An arginine on a helix of methylated-DNA--[protein]-cysteine S-methyltransferase sits at the heart of the site considered here, surrounded by acidic and aromatic side chains from an antibody Fv. All structures and binding outcomes described below come from computation, not from measurement.

Target sequence: MLELKGTSFQKKVWDAIMNIPKGQVRTYKEIAVSIGHPNAYRAVASACKHNPYPIDIPCHRVVPIAGGLGNYLGVMNCERKKRLLEAEGVDVTLFKCLD

Starting Fv: VH: QVQLQESGPGLVKPSETLSLTCTVSGGSVSSGFYDWGWIRQPPGKGLEWIGSIFEFEFPYYNPSLKSRVTISVDTSKNQFSLKMNSMTAADTAVYYCARVDDIYSYSTGYYYGDLFDYWGQGTLVTVSS VL: QSALTQPPSVSGAPGQRVAISCTGSSANIGDENGVHWYQQLPRTAPKLLIYGNNKRPSGVPDRFSGSQSGTSASLVITGLQPEDEADYFCQSSLVEEDLEVFGTGTKVTVL

Predicted structure:
């Protein structure tokens, strides 16, 4: 397994993301609270954007708000994110994609 | 090349709401890769970050201003906007819009935080009775 | 808002070296916080000059350089030229608070 390179904050975010069970999602704010930095929800989004190992660190399980898909790896590609979540058993019919 | 241009009134009366718009060209406010920010500079003084917006729906603000600031995006016009309530003489400043990028080096593991790589030319807003 | 403190002014003759300090705290300058620098020519918008402590965007001459040590950062201008007369601002992020902080600003005067 490759060693993760990042700031202490990014590593906390990535570790929290690795603990999200398959078939579940978390919001940016839920992650921020869980790592002890409740005011840093945009910083969580940035850590997702800079995820060095997509899939191994399952940032597709992180969403901006309940029912929203948001970006995937810093881009508006909600179709790929939607397909990853569907393959894991998440009901994405209630989630919105944005252009 | 991305260009930003502020527009809005140059004069606001005390207690009224400032409303400014930034028009983006050569790029898209809905790209999702960048944030979009507002910074102000009182005449002869330094720069103060007001707030920014990411993923075109999610603003984050300077805590000292948060109670009276709203930042929003209009993707159909490729614009983002600033509303600031309850203006006073202390709010007289040049207002800039800017694109926000963040820099992370995968090879070194350093995350350098946010920076403002493109700025509008600025618009002076005077608060006077 | 956390402060990043800069000297109000520095000056130098053409060809000389000037240095501008940016002093913060462990919350806003450190090993995991990059410092960025902006040049503001008279009556113009700020322009990104240095990012990530020491990196130059395309088009910025190599006579501009930056460094960071401890809770301080420095911008150095060598071979000072008349067109370098401007205001210079440092900036960093308090990532754990979603905050952006600018320094107090330094006016560079070319004698």
């Amino acid at each position: 397994m490759l060693e993760l390179k990042g700031t202490s904050f990014q590593k906390k975010v990535w570790d929290a993301i690795m603990n999200i069970p398959k078939g579940q999602v978390r919001t940016y704010k839920e992650i921020a609270v869980s790592i002890g930095h409740p005011n840093a929800y945009r910083a969580v989004a940035s850590a997702c954007k800079h995820n060095p190992y997509p899939i191994d660190i399952p940032c597709h399980r992180v969403v901006p708000i309940a029912g929203g898909l948001g970006n995937y790896l810093g881009v508006m590609n909600c179709e790929r994110k939607k397909r990853l979540l569907e393959a894991e058993g998440v009901d994405v019919t209630l989630f919105k994609c944005l252009d | 090349q991305v260009q930003l241009q502020e527009s809005g009134p140059g004069l606001v009366k005390p207690s009224e709401t400032l409303s400014l718009t930034c028009t983006v060209s050569g790029g898209s406010v809905s790209s999702g890769f960048y944030d979009w920010g507002w910074i102000r500079q009182p005449p002869g003084k330094g720069l103060e970050w007001i707030g920014s917006i990411f993923e075109f729906e999610f603003p984050y603000y300077n805590p000292s201003l948060k109670s009276r600031v709203t930042i929003s995006v209009d993707t159909s016009k490729n614009q983002f906007s600033l509303k600031m309530n309850s203006m006073t003489a202390a709010d007289t400043a040049v207002y800039y819009c800017a694109r926000v990028d963040d820099i992370y080096s995968y090879s070194t593991g350093y995350y350098y935080g946010d920076l403002f790589d493109y700025w509008g030319q600025g618009t002076l807003v005077t608060v006077s009775s | 808002q956390s402060a990043l403190t800069q000297p109000p002014s520095v000056s130098g003759a053409p060809g000389q070296r000037v240095a501008i300090s940016c002093t913060g705290s462990s919350a806003n300058i450190g090993d995991e916080n990059g410092v960025h620098w902006y040049q503001q020519l008279p009556r113009t918008a700020p322009k990104l000059l240095i990012y990530g402590n020491n990196k130059r965007p395309s088009g910025v001459p190599d006579r501009f350089s930056g460094s960071q040590s401890g809770t301080s950062a420095s911008l150095v201008i060598t071979g000072l030229q008349p067109e370098d007369e401007a205001d210079y601002f440092c900036q960093s992020s308090l990532v754990e608070e979603d905050l952006e902080v600018f320094g107090t600003g330094t006016k560079v005067t070319v004698l």

Binder residues are labelled VH or VL and numbered sequentially along each chain, not by an antibody scheme. Residues without a chain label belong to the target.

The arginine is Arg42. In the starting design it forms salt bridges with VH Asp35, VH Asp102 and VH Asp114, while VH Phe54, VH Tyr60 and VL Asp98 lie against it. Each trial makes one mutation in the reference, the best design so far, which is initially the starting Fv.

## Trial 1: VH Tyr60Asp

VH Tyr60, in CDR-H2, rests against Arg42 and hydrogen bonds to it. With aspartate in its place, predicted binding is reduced, and the reference stays as it is.

The aspartate hydrogen bonds to Tyr41 instead. CDR-H3 gains some contacts, but VH Asp102 loses its salt bridge to Arg42. Another negative charge near the arginine apparently cannot replace a side chain that reaches it and fits against it.

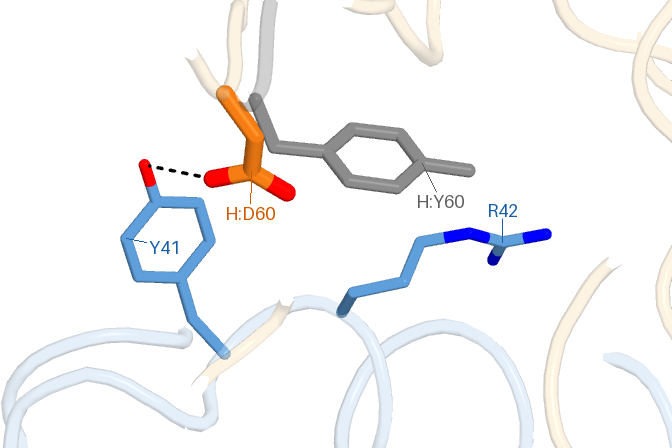
VH Tyr60Asp, with the old side chain in gray, the new one in orange, and target Tyr41 and Arg42 in blue. Only one of the repeated predictions is pictured each time, with dashes for its possible hydrogen bonds; the text follows the consensus of the predictions, so the two can differ.

## Trial 2: VH Glu57Gln

VH Glu57, in CDR-H2, only grazes Leu98. Changing it to glutamine improves the modelled interface, and this design becomes the reference.

The glutamine is just as loosely engaged, so the contacts do not explain the gain. One possibility is that removing a negative charge helps near the target's acidic Asp99.

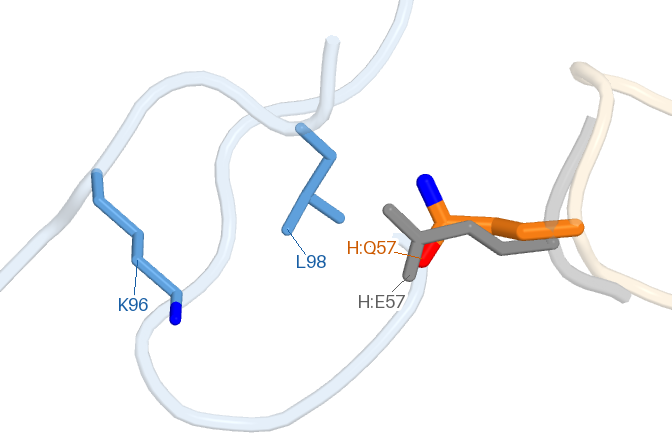
VH Glu57Gln beside target Lys96 and Leu98.

## Trial 3: VH Pro59Thr

VH Pro59, in CDR-H2, hydrogen bonds to Tyr41 through its backbone. A threonine here is expected to help, and the mutation is carried forward.

The backbone bond persists, and neighbouring VH Phe58 now reaches Leu98, although VH Phe33 no longer packs against Gly74. Removing proline's constraint on the backbone may let the loop settle more comfortably.

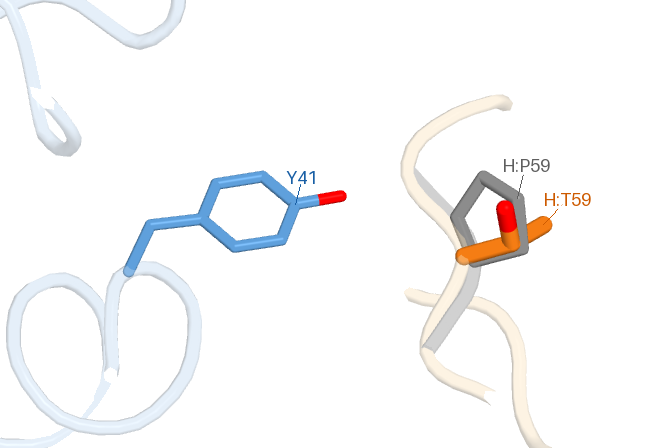
VH Pro59Thr beside target Tyr41.

## Trial 4: VL Asp98Ser

VL Asp98, in CDR-L3, lies against Ala40 and Arg42 and hydrogen bonds to the backbone of Tyr41, Arg42 and Ala43. With serine, the Fv is far less likely to bind, by the model, so the aspartate stays.

Serine bonds to the backbone of Asn39 and Arg42 but loses the packing and the bonds to Tyr41 and Ala43. These residues begin a helix, where exposed backbone NH groups suit a negative charge. A small, neutral hydroxyl is probably a poor substitute.

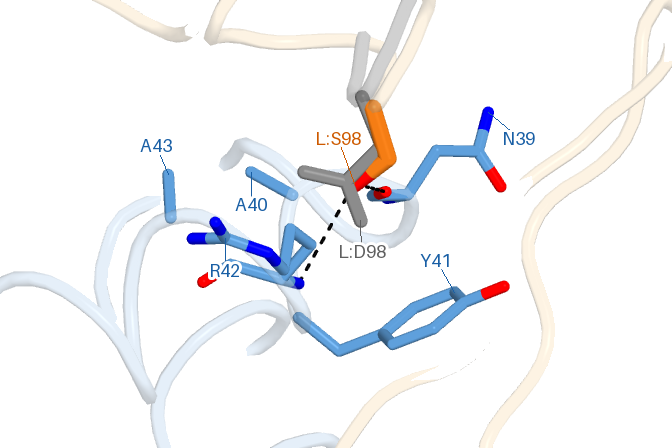
VL Asp98Ser with the target stretch from Asn39 to Ala43.

## Trial 5: VH Tyr60Phe

Phenylalanine keeps the ring that VH Tyr60 lays against Arg42 but lacks its hydrogen-bonding hydroxyl. Predicted binding is greatly reduced, and the mutation is dropped.

The model cannot place this variant reliably, so there are no new contacts to interpret. The result suggests that the hydroxyl matters and that the ring alone is insufficient.

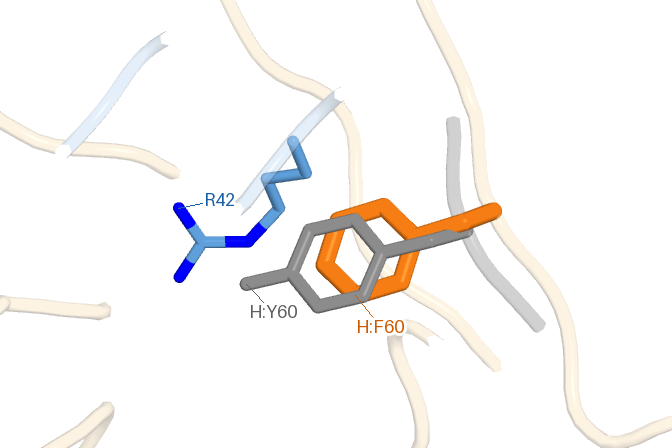
VH Tyr60Phe with target Arg42.

## Trial 6: VL Asp98Asn

VL Asp98, which holds the backbone from Tyr41 to Ala43, becomes asparagine, similar in shape but uncharged. The modelled interface deteriorates sharply, and the reference stands.

Asparagine bonds only to the backbone of Asn39, and CDR-H2 loses contacts with Leu98. Taken with the serine result, this points to a need for the carboxylate itself, since matching its size does not preserve its interactions.

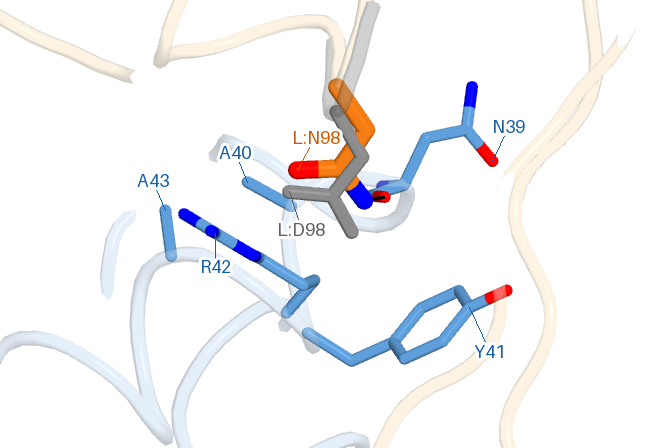
VL Asp98Asn with target Asn39, Ala40, Tyr41, Arg42 and Ala43.

## Trial 7: VH Phe33Tyr

VH Phe33, in CDR-H1, leans on Lys49 and uses its backbone to hydrogen bond with Lys49 and Gly74. Tyrosine makes the Fv more likely to bind, by the model, and joins the reference.

It keeps the Lys49 contacts and packs against Gly74 in place of the backbone bond there. Nearby, VH Ser31 gains a backbone-to-backbone hydrogen bond with Met76. The benefit may come from a small shift of the loop, as the added hydroxyl has no evident bonding partner.

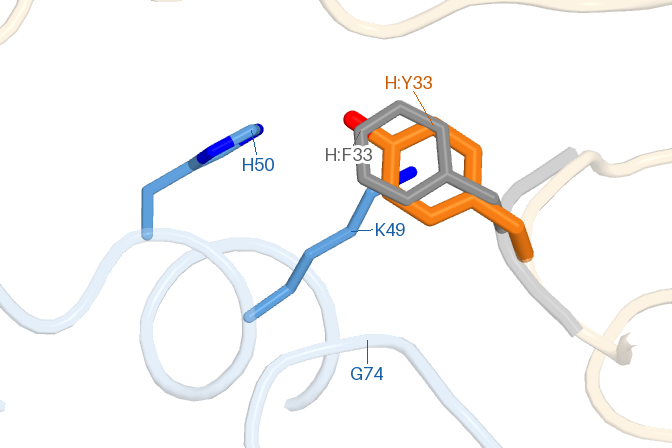
VH Phe33Tyr with target Lys49, His50 and Gly74.

## Trial 8: VL Glu96Pro

VL Glu96, in CDR-L3, sits against Phe9 and His37. Proline at this position is expected to hurt badly and is not adopted.

The proline touches the same residues, but in CDR-H3, VH Asp102 loses contacts with Lys49 and His50, and VH Tyr106 leaves Pro52. A stiffer CDR-L3 may alter how the whole Fv sits, though the lost charge could also contribute.

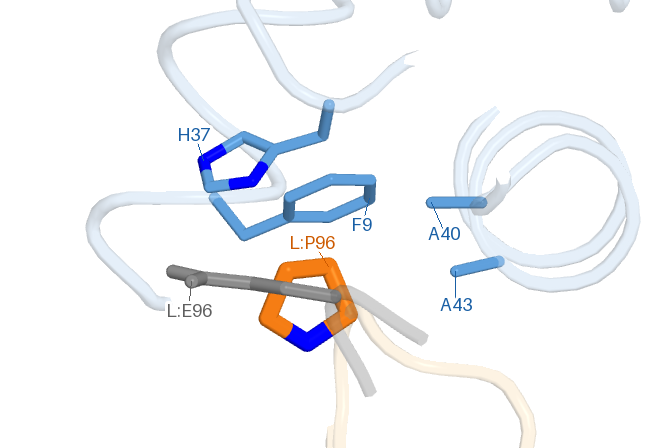
VL Glu96Pro with target Phe9, His37, Ala40 and Ala43.

## Trial 9: VH Phe58Gln

VH Phe58, in CDR-H2, covers a nonpolar patch formed by Pro64, Ile65 and Leu98. When it becomes glutamine, predicted binding falls steeply, so the phenylalanine is retained.

Glutamine still meets Pro64 and adds a hydrogen bond to the backbone of Ala66, but it gives up Ile65 and Leu98. The new polar bond seems to be worth much less than the lost hydrophobic packing.

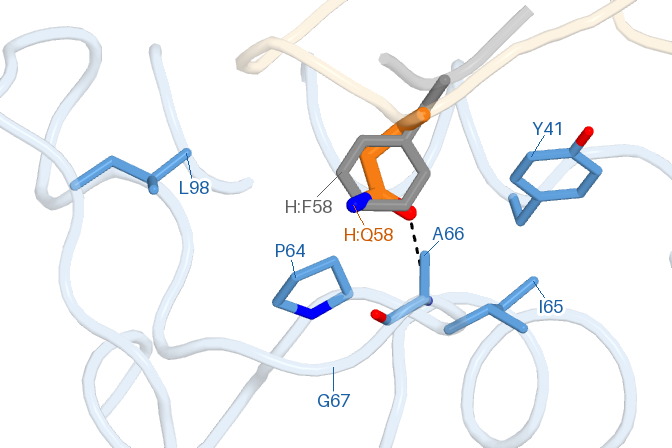
VH Phe58Gln with target residues including Pro64, Ile65, Ala66 and Leu98.

## Trial 10: VH Gly109Leu

VH Gly109, in CDR-H3, makes only glancing contact with Lys5, Gly6 and Thr7. The modelled interface deteriorates with leucine, and the glycine remains.

Leucine packs against Lys5, while VH Tyr104 loses its contact with Gln10. The loop may rely on glycine's small size or flexibility to position its other residues.

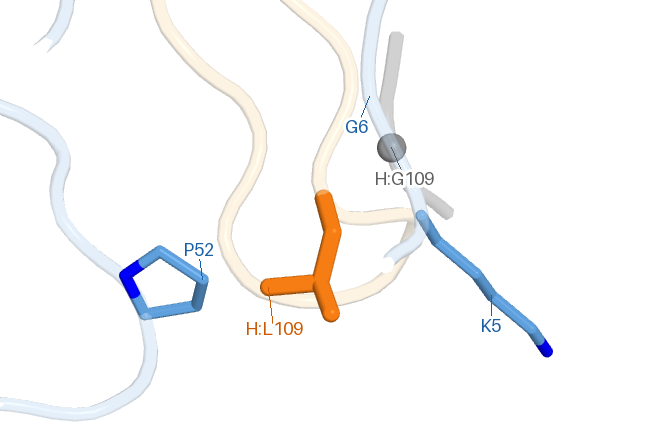
VH Gly109Leu near target Lys5, Gly6 and Pro52.

## Trial 11: VH Tyr110Lys

VH Tyr110, in CDR-H3, has no lasting contact with the target. Replacing it with lysine leaves predicted binding essentially unchanged, and the reference is kept.

Lysine finds no partner either, and VH Tyr111 slips away from Thr7 at no evident cost. The position probably tolerates such different chemistry because it lies outside the contact surface.

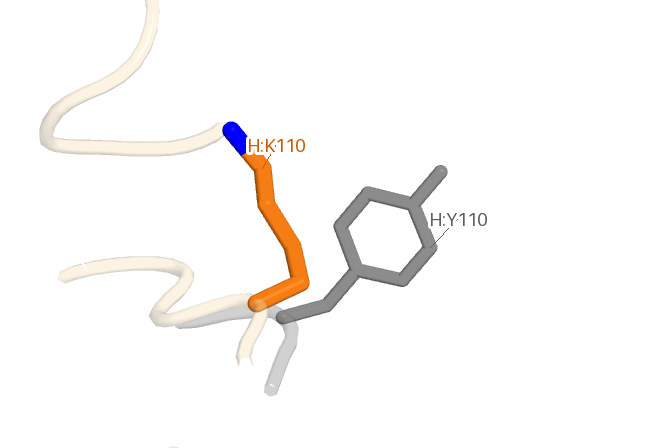
VH Tyr110Lys, with no target residue close enough to show.

## Trial 12: VH Glu55Ser

VH Glu55, in CDR-H2, hydrogen bonds to Tyr28 and lies against both Tyr28 and Asn71. By the model, shortening it to serine makes the Fv much less likely to bind, and the mutation is discarded.

Serine has no stable hold on the target, and nearby contacts with Met76 and Leu98 disappear. Gains elsewhere, including a salt bridge from VH Asp101 to Lys49, do not compensate. Glutamate likely supplies both the reach and the acceptor that Tyr28 needs.

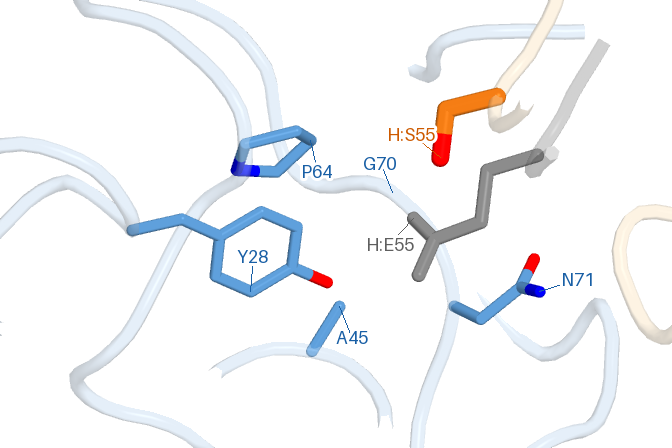
VH Glu55Ser with target residues including Tyr28 and Asn71.

## Trial 13: VH Tyr106Met

VH Tyr106, in CDR-H3, rests on His50 and Pro52. Methionine is expected neither to help nor to hurt appreciably, so the tyrosine stays.

Methionine keeps the contact with Pro52 but not with His50, which suggests that an aromatic ring is dispensable here.

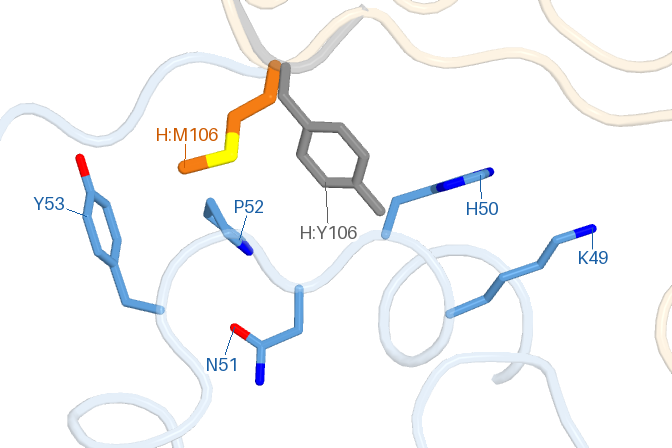
VH Tyr106Met with the target stretch from Lys49 to Tyr53.

## Trial 14: VH Tyr106Arg

The same VH Tyr106, against His50 and Pro52, now becomes arginine. The modelled interface is about as good as before, and the reference does not change.

Arginine merely brushes Lys5 and Pro52. Since even this loss of packing is tolerated, the position probably contributes little.

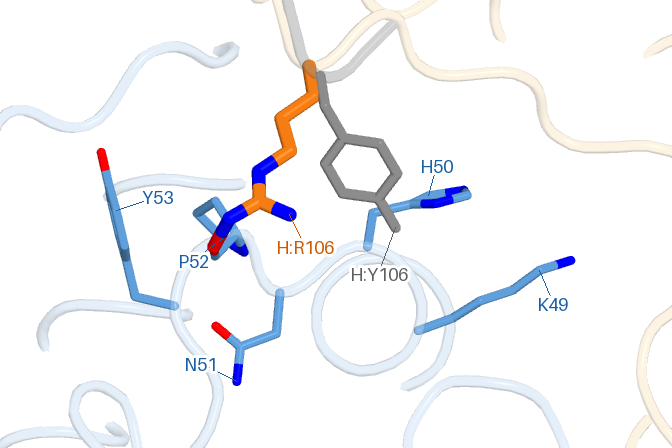
VH Tyr106Arg with target residues including His50 and Pro52.

## Trial 15: VH Tyr111Ile

VH Tyr111, in CDR-H3, lies along Thr7 and Gln10. Isoleucine reduces predicted binding and is not carried forward.

It packs against Gln10 and His50 and bonds to Gln10 through its backbone, while VH Tyr110 gains contacts with Gly6 and Thr7. However, VH Asp102 loses its packing against His50, and VH Tyr104 its bond to the Lys5 backbone. The branched side chain may rearrange the loop at the expense of more useful contacts.

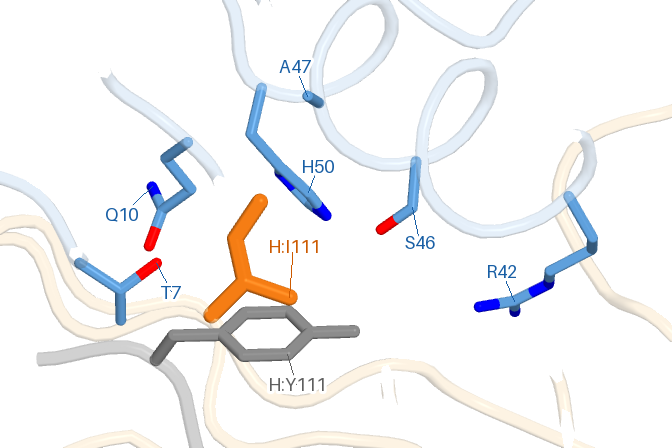
VH Tyr111Ile with target residues including Thr7, Gln10 and His50.

## Trial 16: VH Ser107Ala

In the reference, VH Ser107 of CDR-H3 scarcely reaches Lys5. With alanine the Fv is about as likely to bind, by the model, and the serine is kept.

Alanine hydrogen bonds to Lys5 through its backbone, so the serine hydroxyl appears to be unnecessary.

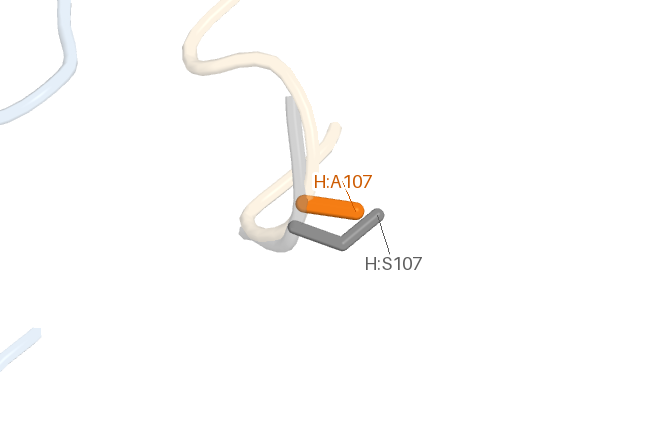
VH Ser107Ala, shown without target residues because none is near enough to draw.

## Trial 17: VH Tyr60Ser

Serine keeps a hydroxyl at VH position 60 but removes the tyrosine ring that lies against Arg42. The modelled interface deteriorates severely, and the reference keeps its tyrosine.

Serine hardly reaches Arg42, and the binder also loses contacts with Gly74, Met76 and Leu98. The aspartate, phenylalanine and serine results together suggest that this position needs both the ring and a hydroxyl held at its far end.

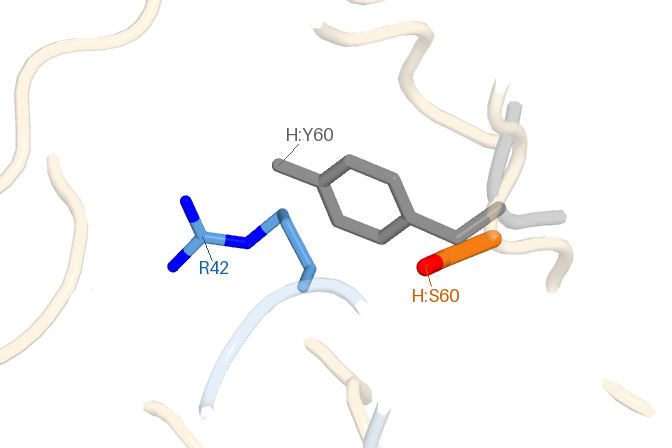
VH Tyr60Ser beside target Arg42.

## The resulting design

The best design carries VH Glu57Gln, VH Pro59Thr and VH Phe33Tyr, and its predicted binding is greatly improved over the start. Its interface is modelled with confidence and includes a hydrogen bond from VH Gln57 to the Leu98 backbone, which is not evident when that mutation first enters.

Final Fv: VH: QVQLQESGPGLVKPSETLSLTCTVSGGSVSSGYYDWGWIRQPPGKGLEWIGSIFEFQFTYYNPSLKSRVTISVDTSKNQFSLKMNSMTAADTAVYYCARVDDIYSYSTGYYYGDLFDYWGQGTLVTVSS VL: QSALTQPPSVSGAPGQRVAISCTGSSANIGDENGVHWYQQLPRTAPKLLIYGNNKRPSGVPDRFSGSQSGTSASLVITGLQPEDEADYFCQSSLVEEDLEVFGTGTKVTVL

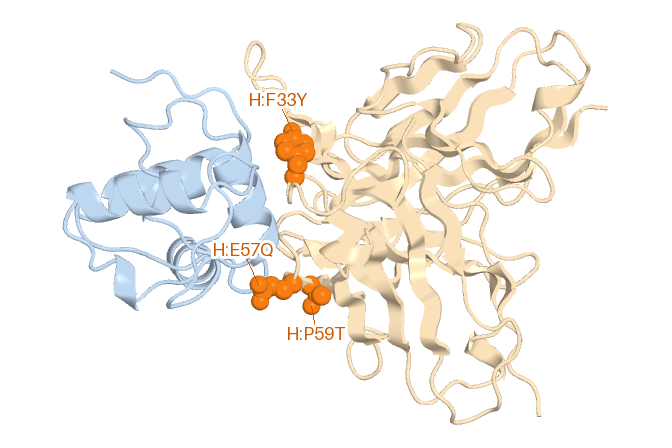
The whole final complex, with the target in pale blue, the binder in pale orange and the mutated side chains as orange spheres.

## What this target wants

The predictions favor a binder built around Arg42 and the start of its helix, with tyrosine at VH 60 against the side chain and aspartate at VL 98 on the backbone. VH Asp35, VH Phe54, VH Asp102 and VH Asp114 complete this setting, although no trial tests them. Alongside it, the model prefers glutamate at VH 55 to reach Tyr28 and a hydrophobic ring at VH 58 to cover Pro64, Ile65 and Leu98.

The predicted gains come from next to these anchors: tyrosine at VH 33, neutral glutamine at VH 57 and threonine in place of proline at VH 59. In CDR-H3, VH 106, 107 and 110 tolerate the substitutions tried without benefiting, whereas VH Gly109 and VH Tyr111 are better kept.

The predictions argue against shortening the anchors, neutralizing VL Asp98, making VH 58 polar or placing proline at VL 96. They also argue against judging a mutation by its new contacts alone, because a fresh hydrogen bond can come with larger losses elsewhere.